Designing a minibinder for a ricin B lectin domain-containing protein

The target is a ricin B lectin domain-containing protein from Chloroflexota.

Target sequence: MFIQLTDPLDEPQFYCVDVPGAGTAVRLNSPLQAHTCKPLETAEDELFAFDHPGDGQIYMDAYDLCAEATGLTAGFTIVLQPCSDSPNQRFVVEDGAVRLATGGQPELCFAVDPSDGIPTGGPSHLRRDLTLESCKSIGAELSNWTFGIFDY

Starting binder sequence: KTRRERFDEWLGEYRKYRARVRDHERRYGRESTAQYDYDYELMSAYRGALHQIAFLLGIEFDDNQ

Folding the sequences together gives this model.
Amino acid sequence: MFIQLTDPLDEPQFYCVDVPGAGTAVRLNSPLQAHTCKPLETAEDELFAFDHPGDGQIYMDAYDLCAEATGLTAGFTIVLQPCSDSPNQRFVVEDGAVRLATGGQPELCFAVDPSDGIPTGGPSHLRRDLTLESCKSIGAELSNWTFGIFDY
Amino acid sequence: KTRRERFDEWLGEYRKYRARVRDHERRYGRESTAQYDYDYELMSAYRGALHQIAFLLGIEFDDNQ
Repeated sequence: MFIQLTDPLDEPQFYCVDVPGAGTAVRLNSPLQAHTCKPLETAEDELFAFDHPGDGQIYMDAYDLCAEATGLTAGFTIVLQPCSDSPNQRFVVEDGAVRLATGGQPELCFAVDPSDGIPTGGPSHLRRDLTLESCKSIGAELSNWTFGIFDY
Repeated sequence: KTRRERFDEWLGEYRKYRARVRDHERRYGRESTAQYDYDYELMSAYRGALHQIAFLLGIEFDDNQ
């Protein structure tokens, strides 16, 4: 399923949570990003399963890896790691937010960088840095996601 | 830019590509060409994005106007 930013911002094809690179150039050790949503047939780097293999895990089937927070304060990134019992792999998907389940203040949510999208190739291909930010202070236009199977 | 400024800018882009698509379809029907396929893709992207921004702003968007 795609994790698509609800507000298109500056990208008419919307932003989706994405693994940097593609094919043989994929960068599995790089932080996840937001990137122009890809057509479903070529979107393996943008498709996730929730609550797999366990509750609160966000699984990428193409690589058999789970999303993991790199830290527990605002500004930290999300990386792909082997699926484990780490509390940094537990998220709550609720009301369009993707929130790190590990309790703390402030609560942390997936958010895109507010700066203009960075060109990656072609006029409609943009990316933004993806980080954990305070759910209460980050603008909803940067941190509200729609989940589903979309055909672009 | 604000959502409203983005909406106004993209409305112009949508109408531009829609005009190109309509002109092609008037002359050639739905015959596929590289230019037609490109224009149609961009028209469709802007149309979808405009509907979403209109929803977020609480305004109406008629994609036939």

All structures and binding outcomes here are computed predictions, not measurements.

What do A49Y and I53E, both in the binder's second helix, do to the starting design? Predicted binding is far weaker. Originally, Ala49 rests against target Pro8 and Pro12, and Ile53 against that same Pro8, but the variant cannot be placed reliably. A bulky ring may crowd the prolines, or a charge may suit their nonpolar surface poorly. The starting design remains the running best.

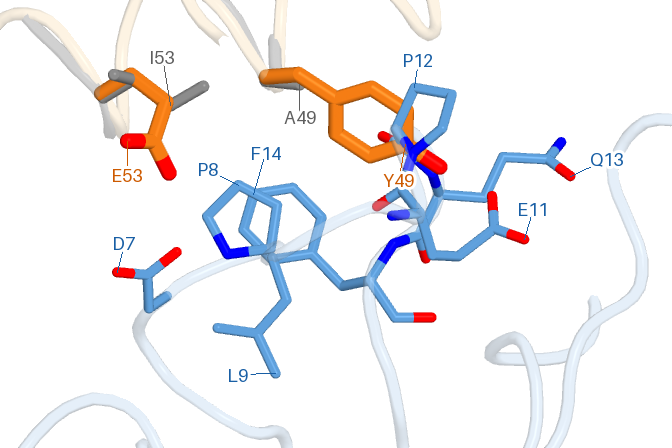
A49Y and I53E are overlaid on the earlier pose near target Pro8 and Pro12, with old side chains gray, new ones orange and target residues blue. Throughout, dashed lines are the polar contacts of just the one model drawn; the text goes by what most predictions agree on, which may be fewer bonds.

How does the binder fare with W10Y in the first helix and Q52T in the second? It ranks better, and both substitutions carry forward. Trp10 lay against target Pro8, Asp10, Glu11 and Pro12, whereas Tyr10 hydrogen-bonds to the target backbone at Leu9, Asp10 and Glu11 and still touches Pro12. Binder Thr52 keeps the contact with target Phe14 but loses glutamine's hydrogen bond to the backbone of target Thr6. The new bonds may outweigh that loss.

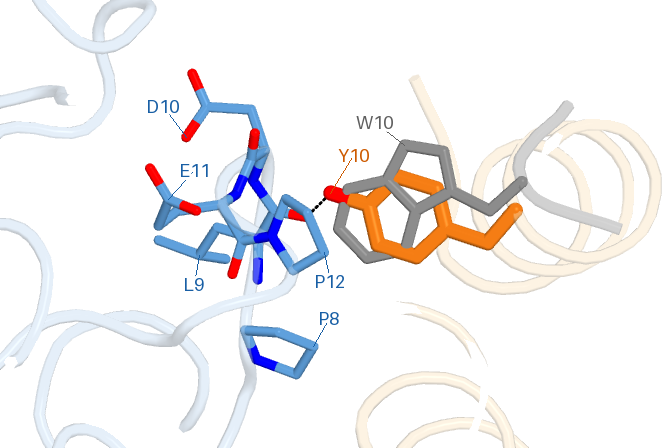
W10Y is shown beside target residues Pro8 through Pro12.

What happens with Y10H in the first helix and I53L in the second? Predicted affinity increases, making this the running best. Binder His10 retains only the backbone hydrogen bond to target Leu9 and a contact with target Asp10, while Leu53 meets target Pro8 as isoleucine did. Binder Arg6 loses its own bond to that Leu9 and its contact with Asp10, and now lies near the like-charged target Arg128. These contacts do not readily explain the gain.

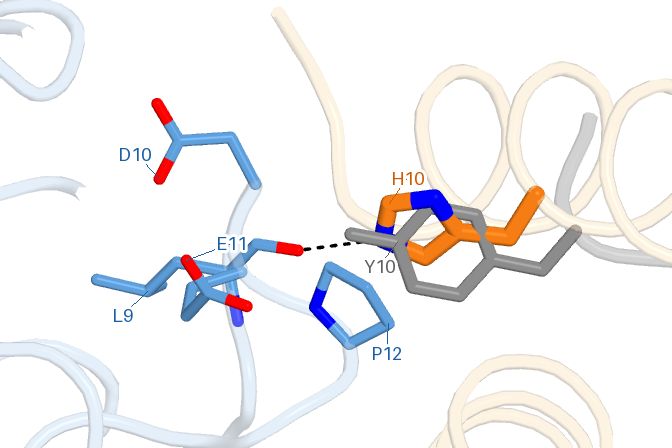
Y10H is shown with target Leu9, Asp10, Glu11 and Pro12.

Where do L42A and Y46I, both in the second helix, leave the design? It underperforms in silico, so neither is kept. Binder Leu42 only grazed target Ser124, and alanine makes no lasting contact. Ile46 touches target Pro12 as tyrosine did, and binder His10 now reaches it too. With so little contact lost, one possible explanation is that a flat aromatic ring fits proline better than a branched chain does.

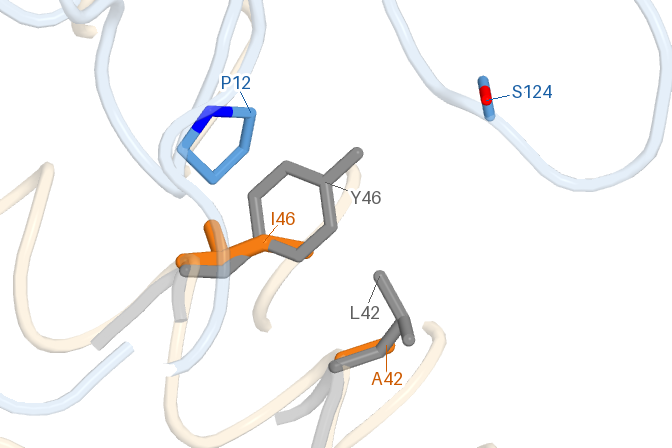
Y46I and L42A appear with target Pro12 and Ser124.

What is the effect of R6I in the first helix together with L42P in the second? The predicted effect is strongly negative, and the pair is dropped. In the running best, Arg6 leans on target Leu9 and Leu42 brushes target Ser124; the variant has no dependable modelled position. Proline lacks the backbone hydrogen that a helix uses for bonding and may distort the binder, though losing arginine could also matter.

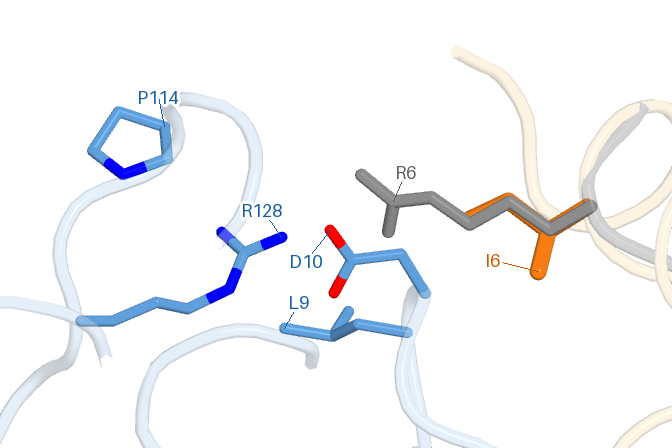
R6I is overlaid on the earlier pose near target Leu9, Asp10 and Arg128.

How do G48I and T52Q in the second helix compare with the running best? The variant outperforms it in silico and takes its place. Gly48 scarcely reached target Phe14, but Ile48 sits against both Phe14 and Tyr152 of the target. The restored Gln52 again hydrogen-bonds to the backbone of target Thr6, which binder Leu56 now touches as well. Covering aromatic surface and regaining the bond may both help, but this round cannot separate them.

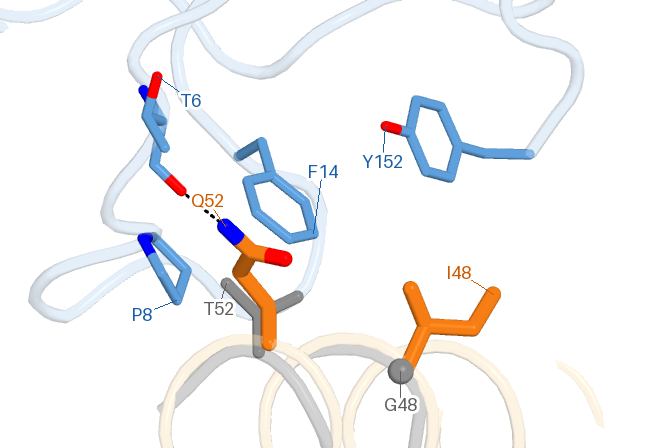
T52Q and G48I are shown with target Thr6, Pro8, Phe14 and Tyr152.

What follows from A49L and Q52R, about a turn apart on the second helix? Predicted affinity decreases sharply, and the running best stands. Ala49 fitted against target Pro8 and Pro12, and Gln52 bonded to the backbone of target Thr6, but the variant's placement is too uncertain to assign contacts. Leucine may be too large for the space, and arginine may not reproduce glutamine's bond.

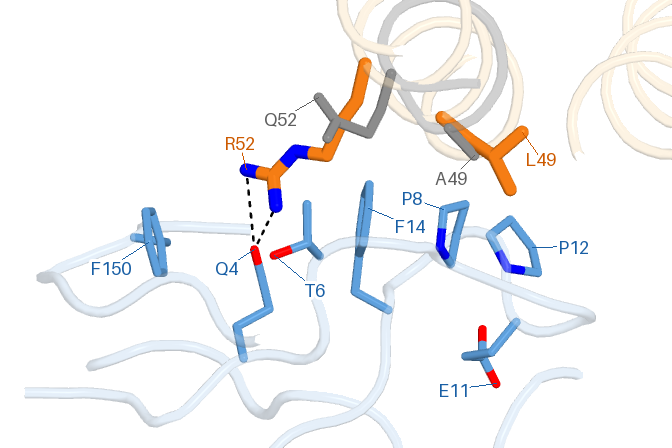
Q52R and A49L appear among target Thr6, Pro8, Pro12 and Phe14.

How does the design respond to I48K and A49V, neighbors on the second helix? It ranks far worse, and both are set aside. Lys48 still touches target Phe14 but trades the contact with target Tyr152 for a hydrogen bond to the backbone of target Asp151. Val49 keeps both target prolines and adds Phe14. The new contacts evidently do not compensate, perhaps because valine crowds a tight spot or lysine covers the aromatic rings less well.

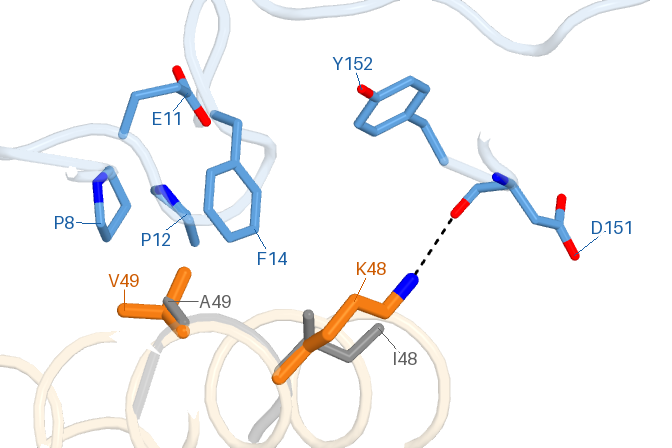
A49V and I48K are shown with target Pro8, Pro12, Phe14, Asp151 and Tyr152.

What do A45F and I48M bring to the second helix? Predicted binding is about the same, so the running best is retained. Ala45 touched target Pro12, and phenylalanine extends to target Gln13 as well. Met48 keeps target Tyr152 but loses Phe14. A gain and a loss may cancel, or both may be minor.

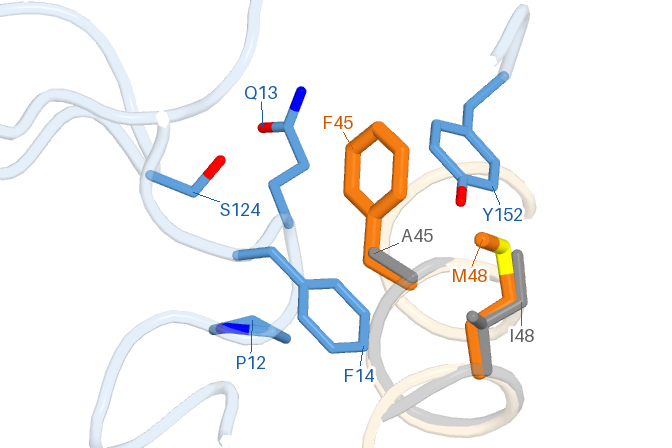
A45F and I48M appear with target Pro12, Gln13, Phe14 and Tyr152.

What comes of pairing R6K in the first helix with A45D in the second? The variant underperforms by a wide margin in silico and is discarded. Arg6 and Ala45 contacted target Leu9 and Pro12 respectively, and no trustworthy arrangement emerges for their replacements. Aspartate may be unwelcome beside a proline in an already acidic target loop, though lysine could share the blame.

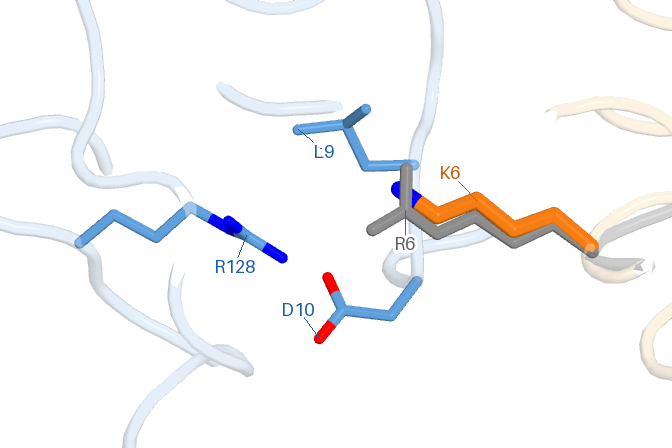
R6K is laid onto the earlier pose beside target Leu9, Asp10 and Arg128.

How do R3D in the first helix and Y46H in the second affect the design? Predicted binding is much weaker, and neither carries forward. Arg3 formed a salt bridge with target Asp7, and Tyr46 lay against target Pro12; the new contacts cannot be read with confidence. Aspartate would turn the attraction into repulsion, while histidine would offer the proline a smaller, more polar ring.

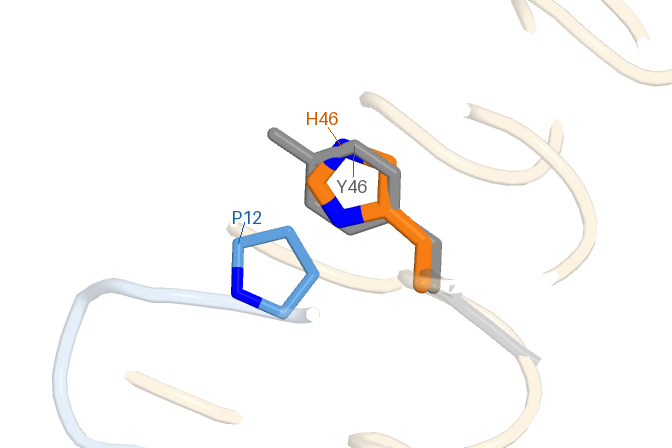
Y46H is overlaid on the earlier pose next to target Pro12.

What happens when the second helix takes E41H and L56N? The design ranks far below the running best, which stays. Binder Glu41 hydrogen-bonded to target Gln13, and Leu56 rested on target Thr6 and Asp7. The variant finds no convincing position on the target, possibly because it disrupts that bond, the leucine's packing, or both.

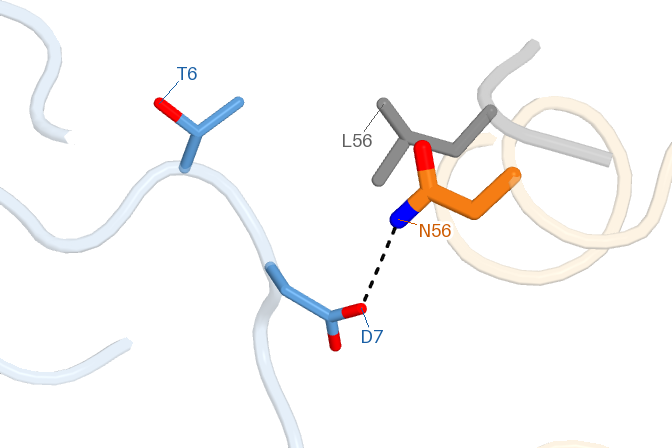
L56N is shown with target Thr6 and Asp7.

How does the combination of A45I and L56A in the second helix perform? Its predicted effect is large and negative, so it is not adopted. Ile45 adds target Gln13 to the existing Pro12 contact, but Ala56 no longer holds on to target Thr6 and Asp7. Binder Gln52 also loses its bond to the Thr6 backbone and touches target Pro8. Since the larger phenylalanine was tolerated at binder position 45, shortening Leu56 seems the likelier cause, although isoleucine's branching could contribute.

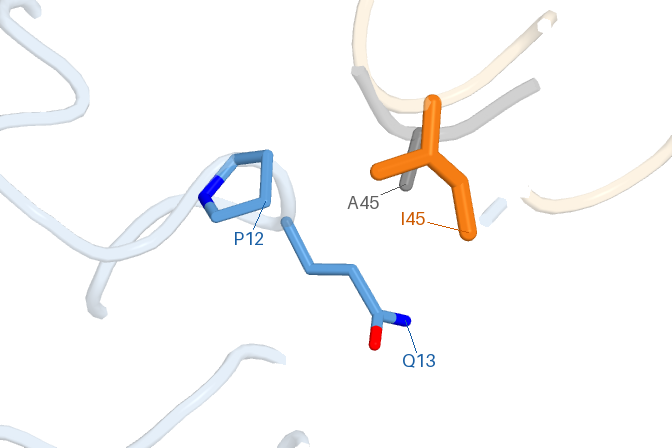
A45I appears beside target Pro12 and Gln13.

What results from R3Y in the first helix with L56N in the second? Predicted affinity decreases steeply, leaving the running best in place. Arg3 and Leu56 both contacted target Asp7, with the leucine also covering target Thr6, and the variant's orientation is uncertain. Tyrosine cannot form the salt bridge, and asparagine is more polar than leucine, so either could be responsible.

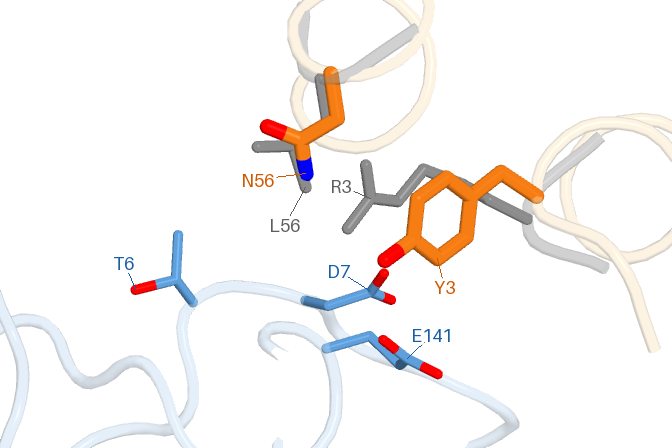
R3Y and L56N are laid onto the earlier pose near target Thr6, Asp7 and Glu141.

Where does the design land with L42A and A45Y in the second helix? It ranks about level with the running best and does not replace it. Ala42 gives up a faint contact with target Ser124, while Tyr45 keeps target Pro12 and adds Gln13. This suggests that Y46I was the costlier partner in the earlier round with L42A, unless Tyr45 masks a loss here.

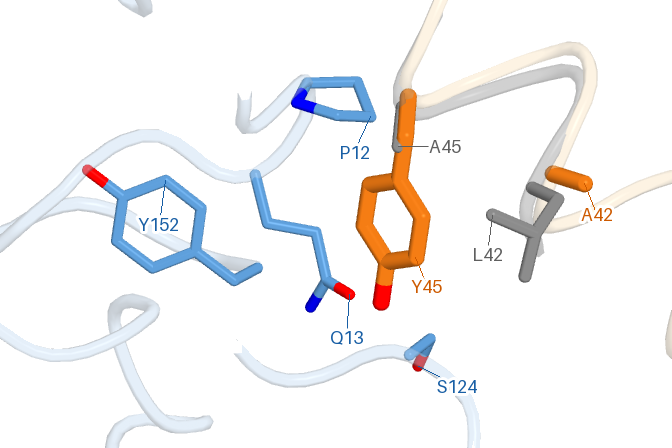
A45Y and L42A are shown with target Pro12, Gln13, Ser124 and Tyr152.

What do R6K in the first helix and Y38Q in the second do together? Predicted binding is far weaker, and neither is retained. Arg6 touched target Leu9 and Tyr38 touched target Pro123, but the variant yields no reliable complex. Losing a ring against proline may be costly. Both rounds with R6K fare badly, hinting that lysine cannot stand in for arginine, though it is never tested alone.

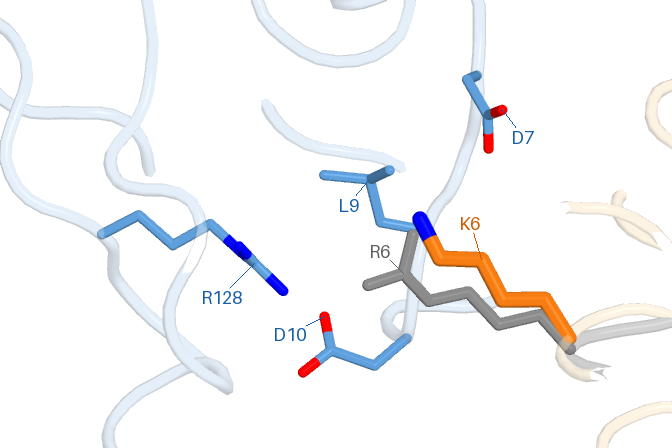
R6K is overlaid on the earlier pose with target Asp7, Leu9, Asp10 and Arg128.

The best design overall carries W10H, G48I and I53L relative to the start. It ranks far better than the starting binder, and its interface is predicted with confidence.

Final binder sequence: KTRRERFDEHLGEYRKYRARVRDHERRYGRESTAQYDYDYELMSAYRIALHQLAFLLGIEFDDNQ

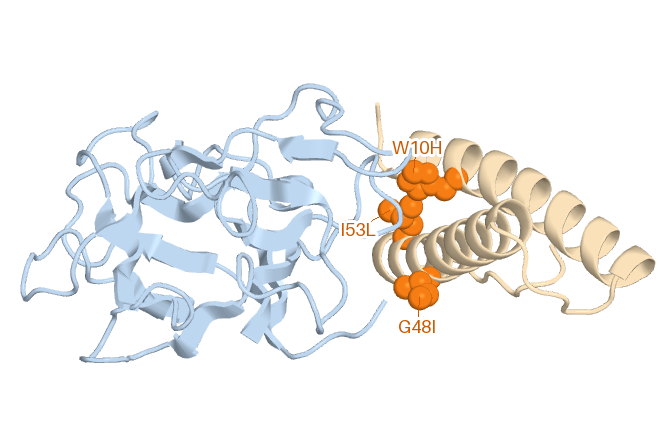
The whole final complex is shown with the target pale blue, the binder pale orange and the side chains that differ from the start as orange spheres.

The predictions favor a binder that covers the target loop from Thr6 to Phe14 with closely fitting, mostly nonpolar side chains. At the center, a small Ala49 meets target Pro8 and Pro12, flanked by the binder's aliphatic Leu53 and aromatic Tyr46. Hydrophobic Ile48 covers target Phe14 and Tyr152, Leu56 covers target Thr6 and Asp7, and Tyr38 reaches target Pro123.

Around that center, the favored polar contacts are a salt bridge from Arg3 to target Asp7, hydrogen bonds from His10 and Gln52 to the target backbone at Leu9 and Thr6, and another from Glu41 to target Gln13. The predictions also favor keeping binder Arg6, despite the nearby target Arg128. Binder positions 42 and 45 look more forgiving, accepting alanine and aromatic rings respectively without a clear gain.

The predictions argue against enlarging binder Ala49, placing acids at binder positions 3, 45 or 53 or lysine at 48, putting proline in the second helix, and replacing Tyr46 or making Leu56 small or polar. Because every round changes two residues, each of these preferences is an inference from paired substitutions.